# Fitting a minibinder to a CGNR zinc finger protein

The target, a zinc finger CGNR domain-containing protein from Actinomycetes: MAQNAEVLGDRPAPGRLEGLRMLLNTDDRFHGFDRLDDLERLPLFLLHYGVLFEGETLTRRDVAALRTFRDALRGFLVEPDEEAAAALNAVSQAYPLVVRVAAGGTSSLQRCAPGEAGDRVIARQIETLHRAIEDGRWTRMGRCGREDCQWIFYDSSRNRSARWCSADPCGDVMKTRAWRERQRAR

The starting design, a minibinder of 70 residues: MDLRDEFFAYLRALSEEELLAIVRALRNGEDYRAVLRALGISEAVAAIDRATVTEFFEDWIFGRDDRRRR

Predicted starting complex, target first:
Amino acid sequence: MAQNAEVLGDRPAPGRLEGLRMLLNTDDRFHGFDRLDDLERLPLFLLHYGVLFEGETLTRRDVAALRTFRDALRGFLVEPDEEAAAALNAVSQAYPLVVRVAAGGTSSLQRCAPGEAGDRVIARQIETLHRAIEDGRWTRMGRCGREDCQWIFYDSSRNRSARWCSADPCGDVMKTRAWRERQRAR
Amino acid sequence: MDLRDEFFAYLRALSEEELLAIVRALRNGEDYRAVLRALGISEAVAAIDRATVTEFFEDWIFGRDDRRRR
Repeated sequence: MAQNAEVLGDRPAPGRLEGLRMLLNTDDRFHGFDRLDDLERLPLFLLHYGVLFEGETLTRRDVAALRTFRDALRGFLVEPDEEAAAALNAVSQAYPLVVRVAAGGTSSLQRCAPGEAGDRVIARQIETLHRAIEDGRWTRMGRCGREDCQWIFYDSSRNRSARWCSADPCGDVMKTRAWRERQRAR
Repeated sequence: MDLRDEFFAYLRALSEEELLAIVRALRNGEDYRAVLRALGISEAVAAIDRATVTEFFEDWIFGRDDRRRR
């Protein structure tokens, strides 16, 4: 019995990194649909994953900027070579951050200046990326090795050796296939 | 019609403000069942546990209902 094919569910990344992972997955290669084009559902999607805050409204220009950032980041995730890093840096330089310190010895990364909602969204994703690289969690972000899937997953395995997603969309395909095989055997 | 498809049918009929109420209920740990009932969603769907109804909602907001591309 194919036990892995019957275990379905998203494996979320920790904290704010889950929002970044799900932003990357708006480019849904398995279903052949870019969820950034679904303007009806996109705000609900982004709010649900904490990418967008209540009261923030994205214009079409903001969505285009978000798409540009997402695509550069996906390229860097897949092949973190000099060209991909340069492309991501070129996009990211429009969203500068500064360190702010607070009483009691804490600090944060903040935008240099207030911006439109789209700028704030992207700046938060850059902060999330930076922290994930710094704490080693970025190396657990992977792309499913199935050519027809390419889902961005978070690898919580001990040796960071996962090559396939264990959830949607691959999970749905494998679950349906296993169910059909069981019906035939009966 | 299974409960997942029944839930999707409700979601398609809700306004943007009503869908936002569901987002808040699921994110903030509120009594999501009370929210679903107030929106006129059936008792059968409202009785679904939080983890499962959240998965169904995530499927819908990610477009995994019947809005497929070929």

The site centred on a helical stretch of the target carrying R41, L44, F45, L47, H48 and Y49. Around it lay a patch including M22 and W151, loops bearing H31, D38 and E40, and another helical surface with W179 and R180. The binder approached mainly with its second helix, its fifth helix and its tail.

Every structure and binding effect here was computed, and none was measured. Each design was made from the running best and judged against it.

## Against the target's central helix

We begin with V23Y, in the binder's second helix, where valine rested against the target's L47. Grafting this replacement onto the starting design greatly loosened its predicted grip. The variant could not be placed on the target with confidence, so there were no new contacts to read. Probably a spot that suited a small branched side chain had no room for a tyrosine ring. Valine stayed.

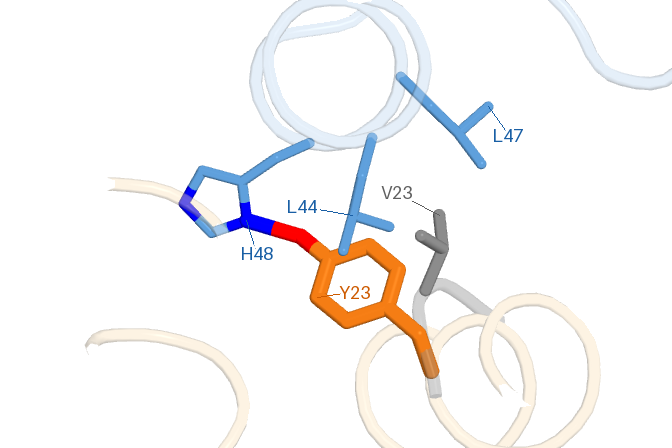
V23Y beside target L44, L47 and H48, with the old side chain in gray, the new one in orange and the target's residues in blue. Here and below, any dashes link polar atoms that lie close in one sampled model; the text follows the consensus of the predictions, so the two can differ.

Next came W60Q, in the fifth helix. The tryptophan lay against the target's R41 and L44, and its backbone made a hydrogen bond to that arginine. With glutamine, the binder ended up binding far worse in the prediction, and its placement was uncertain. Glutamine has the same backbone, so the likely loss was the broad ring, which can cover a leucine and the long flank of an arginine. The replacement was dropped.

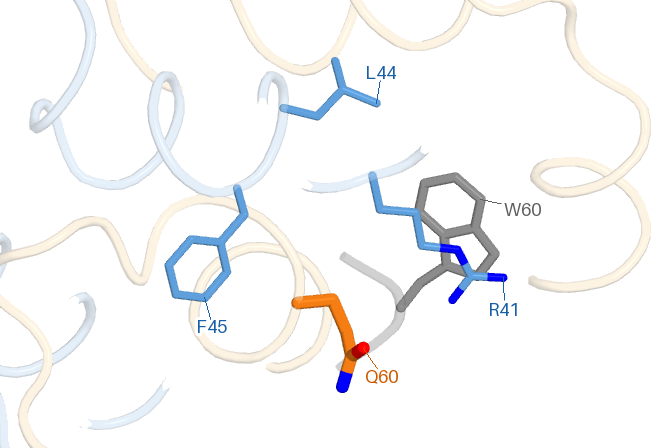
W60Q with target R41, L44 and F45.

E58F changed a glutamate that hydrogen-bonded to the target's H48 and leaned on both that histidine and the neighbouring Y49. Here, predicted binding went down. No reliable arrangement emerged, but phenylalanine cannot supply the carboxylate's hydrogen bond, and a ring apparently did not compensate, even beside aromatic partners. Glutamate was kept.

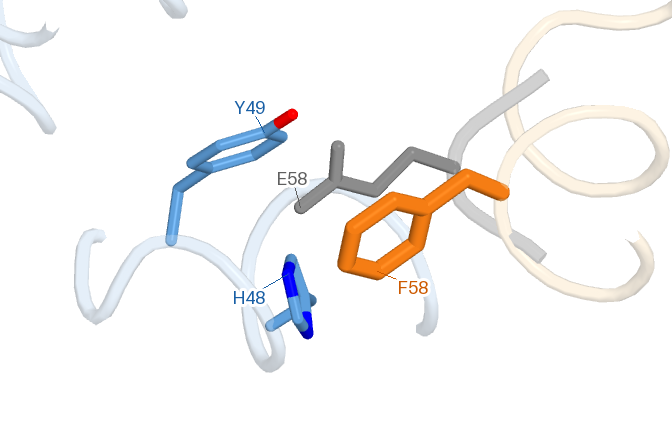
E58F with target H48 and Y49.

W60F/I61L altered two neighbours: the tryptophan on target R41 and L44, and an isoleucine on target F45 and H48. Relative to the running best, the pair made the modelled interaction stronger, and both were carried forward.

The binder's F60 kept the packing and backbone hydrogen bond with target R41 but let go of L44, while its L61 now spanned target L44, F45 and H48. Binder L20 also reached target L44, and binder R12 no longer sat near the like charge of target R41. A smaller ring and a differently branched neighbour may have let the helices settle together, though neither replacement was tested alone.

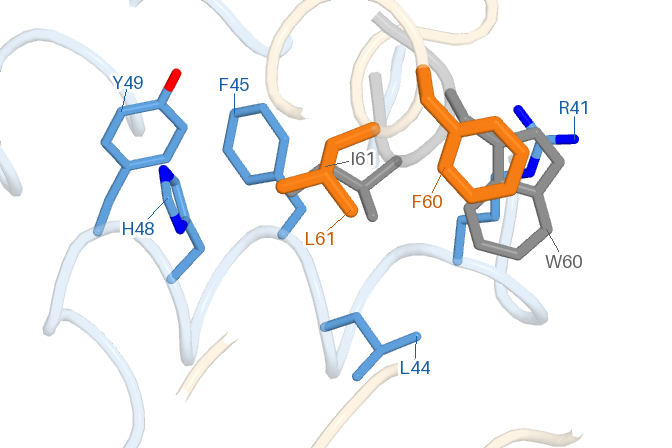
W60F/I61L with target R41, L44, F45, H48 and Y49.

## The tail and the margins of the interface

R69F/R70M replaced the binder's two terminal arginines, neither of which held a steady contact in the running best. With these in place, the binder was predicted to outperform the running best, and took over that role.

Binder F69 lay against target H31, and the backbone of binder M70 hydrogen-bonded to target R180. Further in, binder F62 gained target N25 and D28 and lost Y49, while binder F57 left target H48. A less charged, more hydrophobic tail plausibly settled more easily, but the credit belonged to the pair.

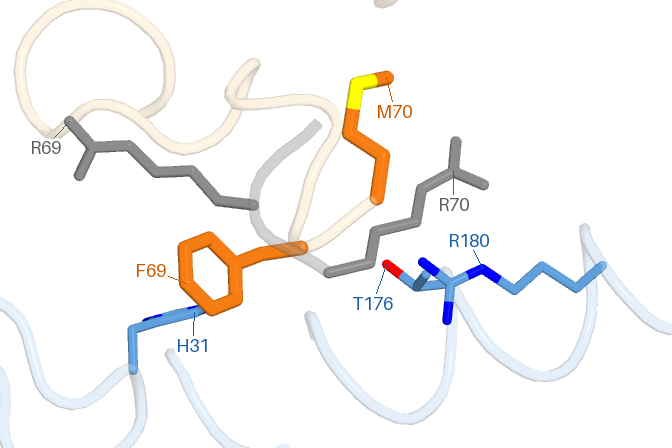
R69F/R70M with target H31, T176 and R180.

Back in the second helix, L26Q changed a leucine that only grazed the target's H48. Adding it to the running best loosened the computed grip sharply, leaving no dependable picture of the complex. So light a contact hardly explained the loss. Perhaps the leucine helped hold the binder's own helices together, a job a polar amide does poorly. Leucine remained.

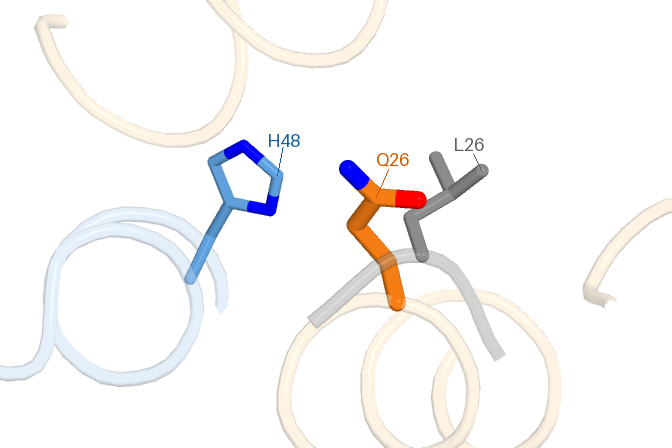
L26Q with target H48.

V53I/F69R enlarged a fifth-helix valine that had no lasting target contact, and restored arginine where phenylalanine had touched target H31. The binder ended up with better predicted binding, and this became the running best.

Its position on the target shifted. Binder R69 now formed salt bridges with target D38 and E40 and a backbone hydrogen bond to target R35, although it also came near the positive R41. Binder M70 took over the contact with target H31. Notice that arginine had been idle at this very position earlier, so its value seemed to depend on its surroundings. Binder I53 made no steady contact, but could have contributed indirectly.

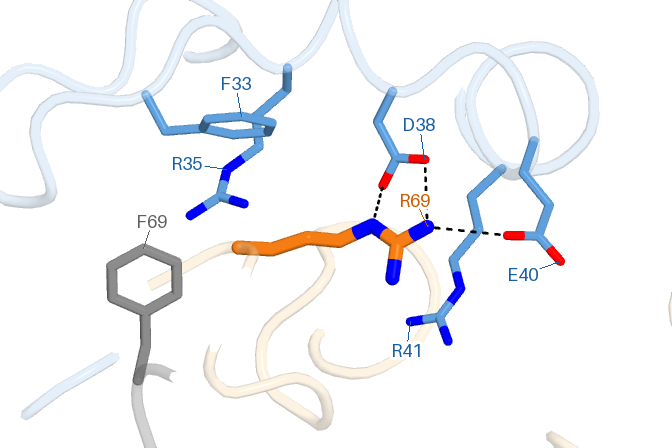
F69R with target F33, R35, D38, E40 and R41.

D65Y exchanged a tail aspartate that formed a salt bridge with the target's R41. Predicted binding went down steeply, and the design was set aside. The tyrosine merely brushed that arginine. Other contacts rearranged: binder V23 replaced binder L20 on target L44, for instance, and binder M70 left target H31. The simplest reading was that this position needed its negative charge.

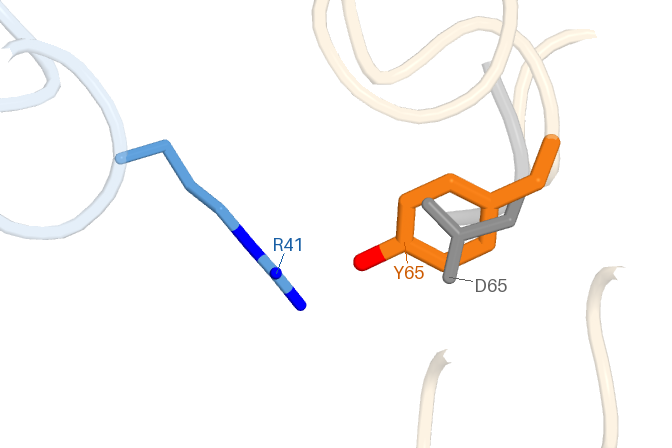
D65Y with target R41.

## Polar contacts around the site

D2Y/E58W put rings in place of two acids, one paired with the target's R180, the other hydrogen-bonded to target H48 and resting against Y49. Relative to the running best, the modelled interaction became much weaker, and neither replacement was kept. There was no trustworthy placement to inspect. The result agreed with E58F in suggesting that position 58 preferred its polar bond to aromatic bulk, though removing the salt bridge at position 2 may also have cost something.

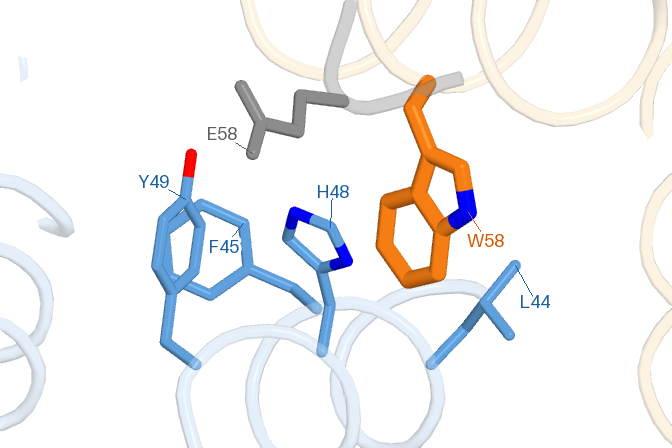
E58W with target L44, F45, H48 and Y49.

G63S/R69K changed a glycine just past the fifth helix, lightly touching target R35 and R41, along with the arginine that bridged target D38 and E40. With both in place, the binder fell far short of the running best in the prediction, so both were discarded.

The binder moved, and its K69 found no steady partner, while its S63 only skimmed target R35, R41 and W179. Lysine keeps the charge but lacks arginine's broad, forked end, which may have been needed to engage both acids. Equally, serine may have hindered a backbone turn that glycine allowed.

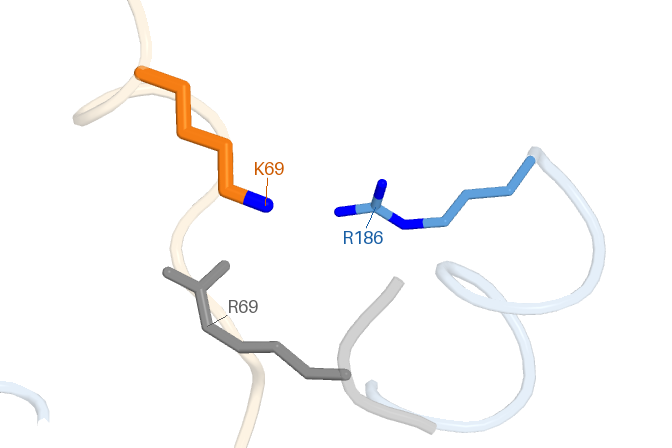
R69K with target R186.

## Along the fifth helix and its neighbours

D59P/F62H replaced an aspartate close to the like charge of target D172, and a phenylalanine nestled among target M22, N25, D28, R35, F45 and W151. Grafting the pair onto the running best greatly weakened its expected hold, and it went no further. No convincing complex emerged. Proline could have distorted the helix, outweighing any relief of repulsion, and histidine may have been too polar for that patch.

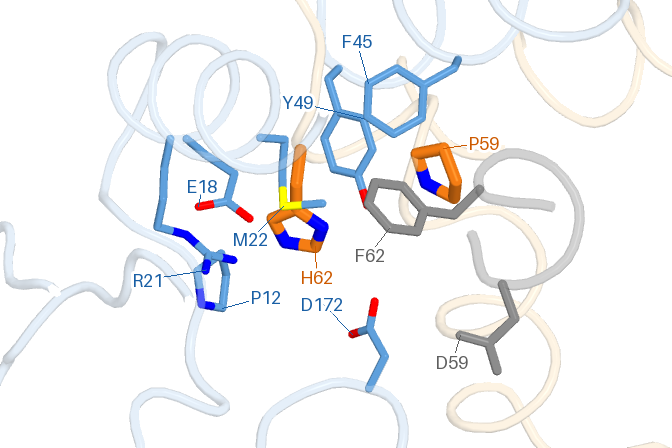
D59P/F62H with target residues including M22, F45, Y49 and D172.

F60M/D65E involved two partners of the target's R41: the ring lying against it and the aspartate paired with its charge. The binder ended up with far poorer computed binding, and both original residues stayed. Without a reliable placement, I can only suggest reasons. Methionine, like glutamine earlier, lacks a flat aromatic face, while glutamate's extra carbon might have put the charge in an awkward spot.

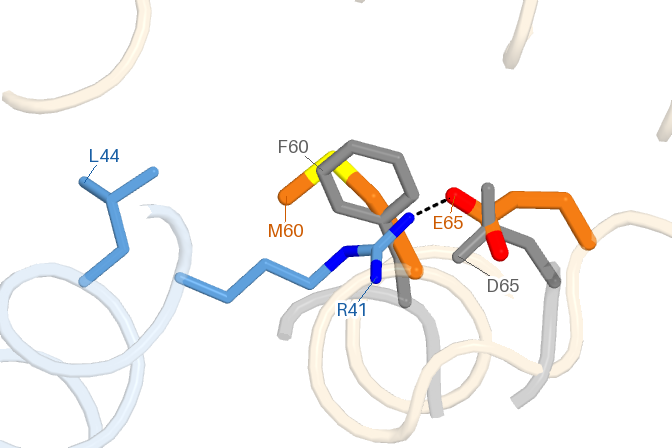
F60M/D65E with target R41 and L44.

T52L/M70S altered a threonine against target W179 and the methionine against target H31. Predicted binding dropped a long way, so the running best stood, and the variant's contacts could not be established. Leucine might have crowded the tryptophan, or serine might have been too short to hold the tail on the histidine. This design could not separate the two.

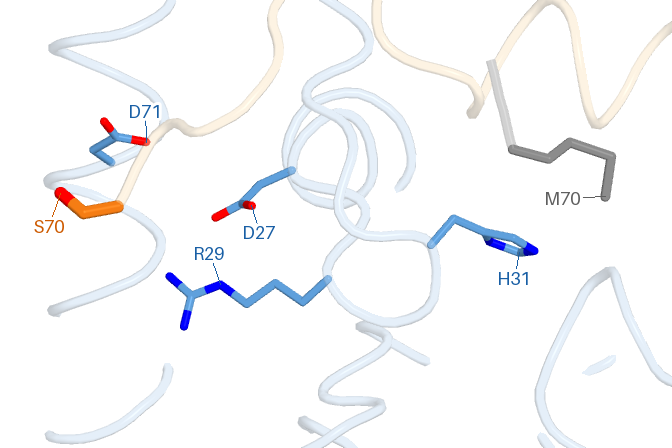
M70S with target D27, R29, H31 and D71.

F62M changed only the phenylalanine that sat among target M22, N25, D28, R35, F45 and W151. Relative to the running best, it made the predicted interaction stronger, and it was adopted.

Methionine retained the packing against target D28, F45 and W151 and the backbone hydrogen bond to target R35. It had no new partners, so the contacts alone did not explain the gain. A flexible hydrophobic chain may simply have fitted with less strain than a rigid ring.

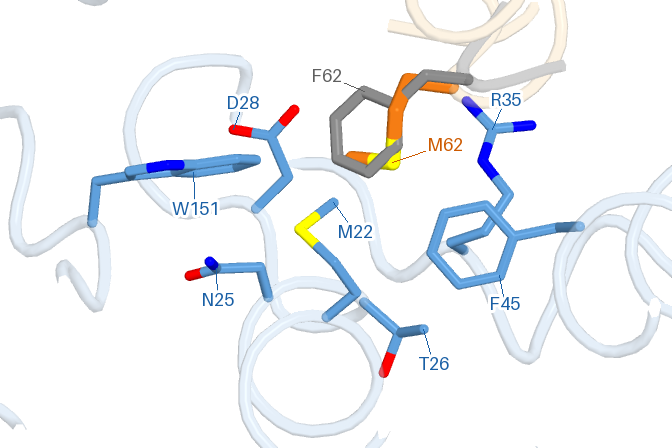
F62M with target M22, N25, T26, D28, R35, F45 and W151.

R4S/M62R replaced that methionine, on target D28, F45 and W151, together with a first-helix arginine that made a salt bridge to target D172 and a hydrogen bond to target T176. With these in place, the binder was predicted to underperform the running best by a wide margin, and neither was retained. Its placement was unresolved. Burying a charge beside the target's aromatic rings was probably costly, but serine also could not replace the lost salt bridge.

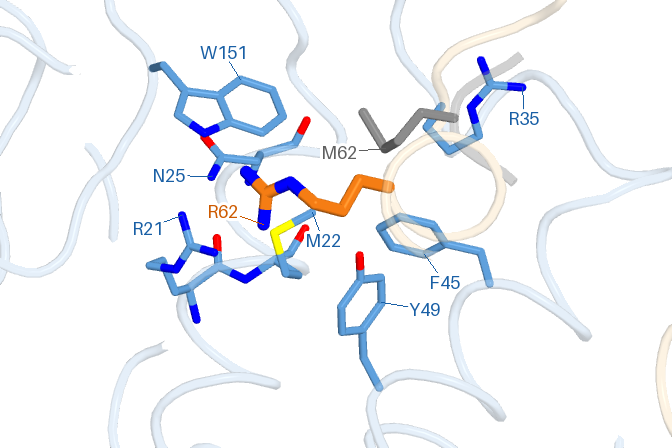
M62R with target residues including M22, R35, F45 and W151.

## What the target asked of a binder

The best design overall carried V53I/W60F/I61L/F62M/R70M, with position 69 back at arginine, and was predicted to bind far better than the start.

Its sequence: MDLRDEFFAYLRALSEEELLAIVRALRNGEDYRAVLRALGISEAVAAIDRATITEFFEDFLMGRDDRRRM

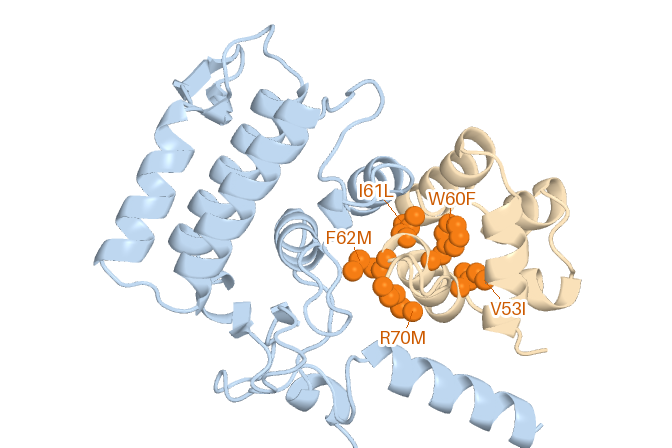
The whole final complex, with the target in pale blue, the binder in pale orange and the side chains that differ from the start as orange spheres.

At the centre, the predictions favored closely fitted hydrophobic side chains on the binder: an aromatic ring at 60 against target R41, leucine at 61 across target L44, F45 and H48, and methionine at 62 beside target F45 and W151. The second helix supported them with a small valine at 23 and leucine at 26.

Around that core, they favored specific polar partners: binder E58 for target H48, binder D65 for target R41, and binder R69 for target D38 and E40. Binder M70 covered target H31, while binder D2, R4 and T52 met target R180, D172 and W179 respectively. Those four binder positions, like 61 and 69, were only ever changed in pairs, so their separate importance remained uncertain.

The predictions argued against aromatic replacements at binder positions 23, 58 and 65, and against glutamine at 26 or 60. Less directly, they discouraged proline in the fifth helix, a polar or charged side chain at 62, and the assumption that one residue could stand in for another just because it carried the same charge.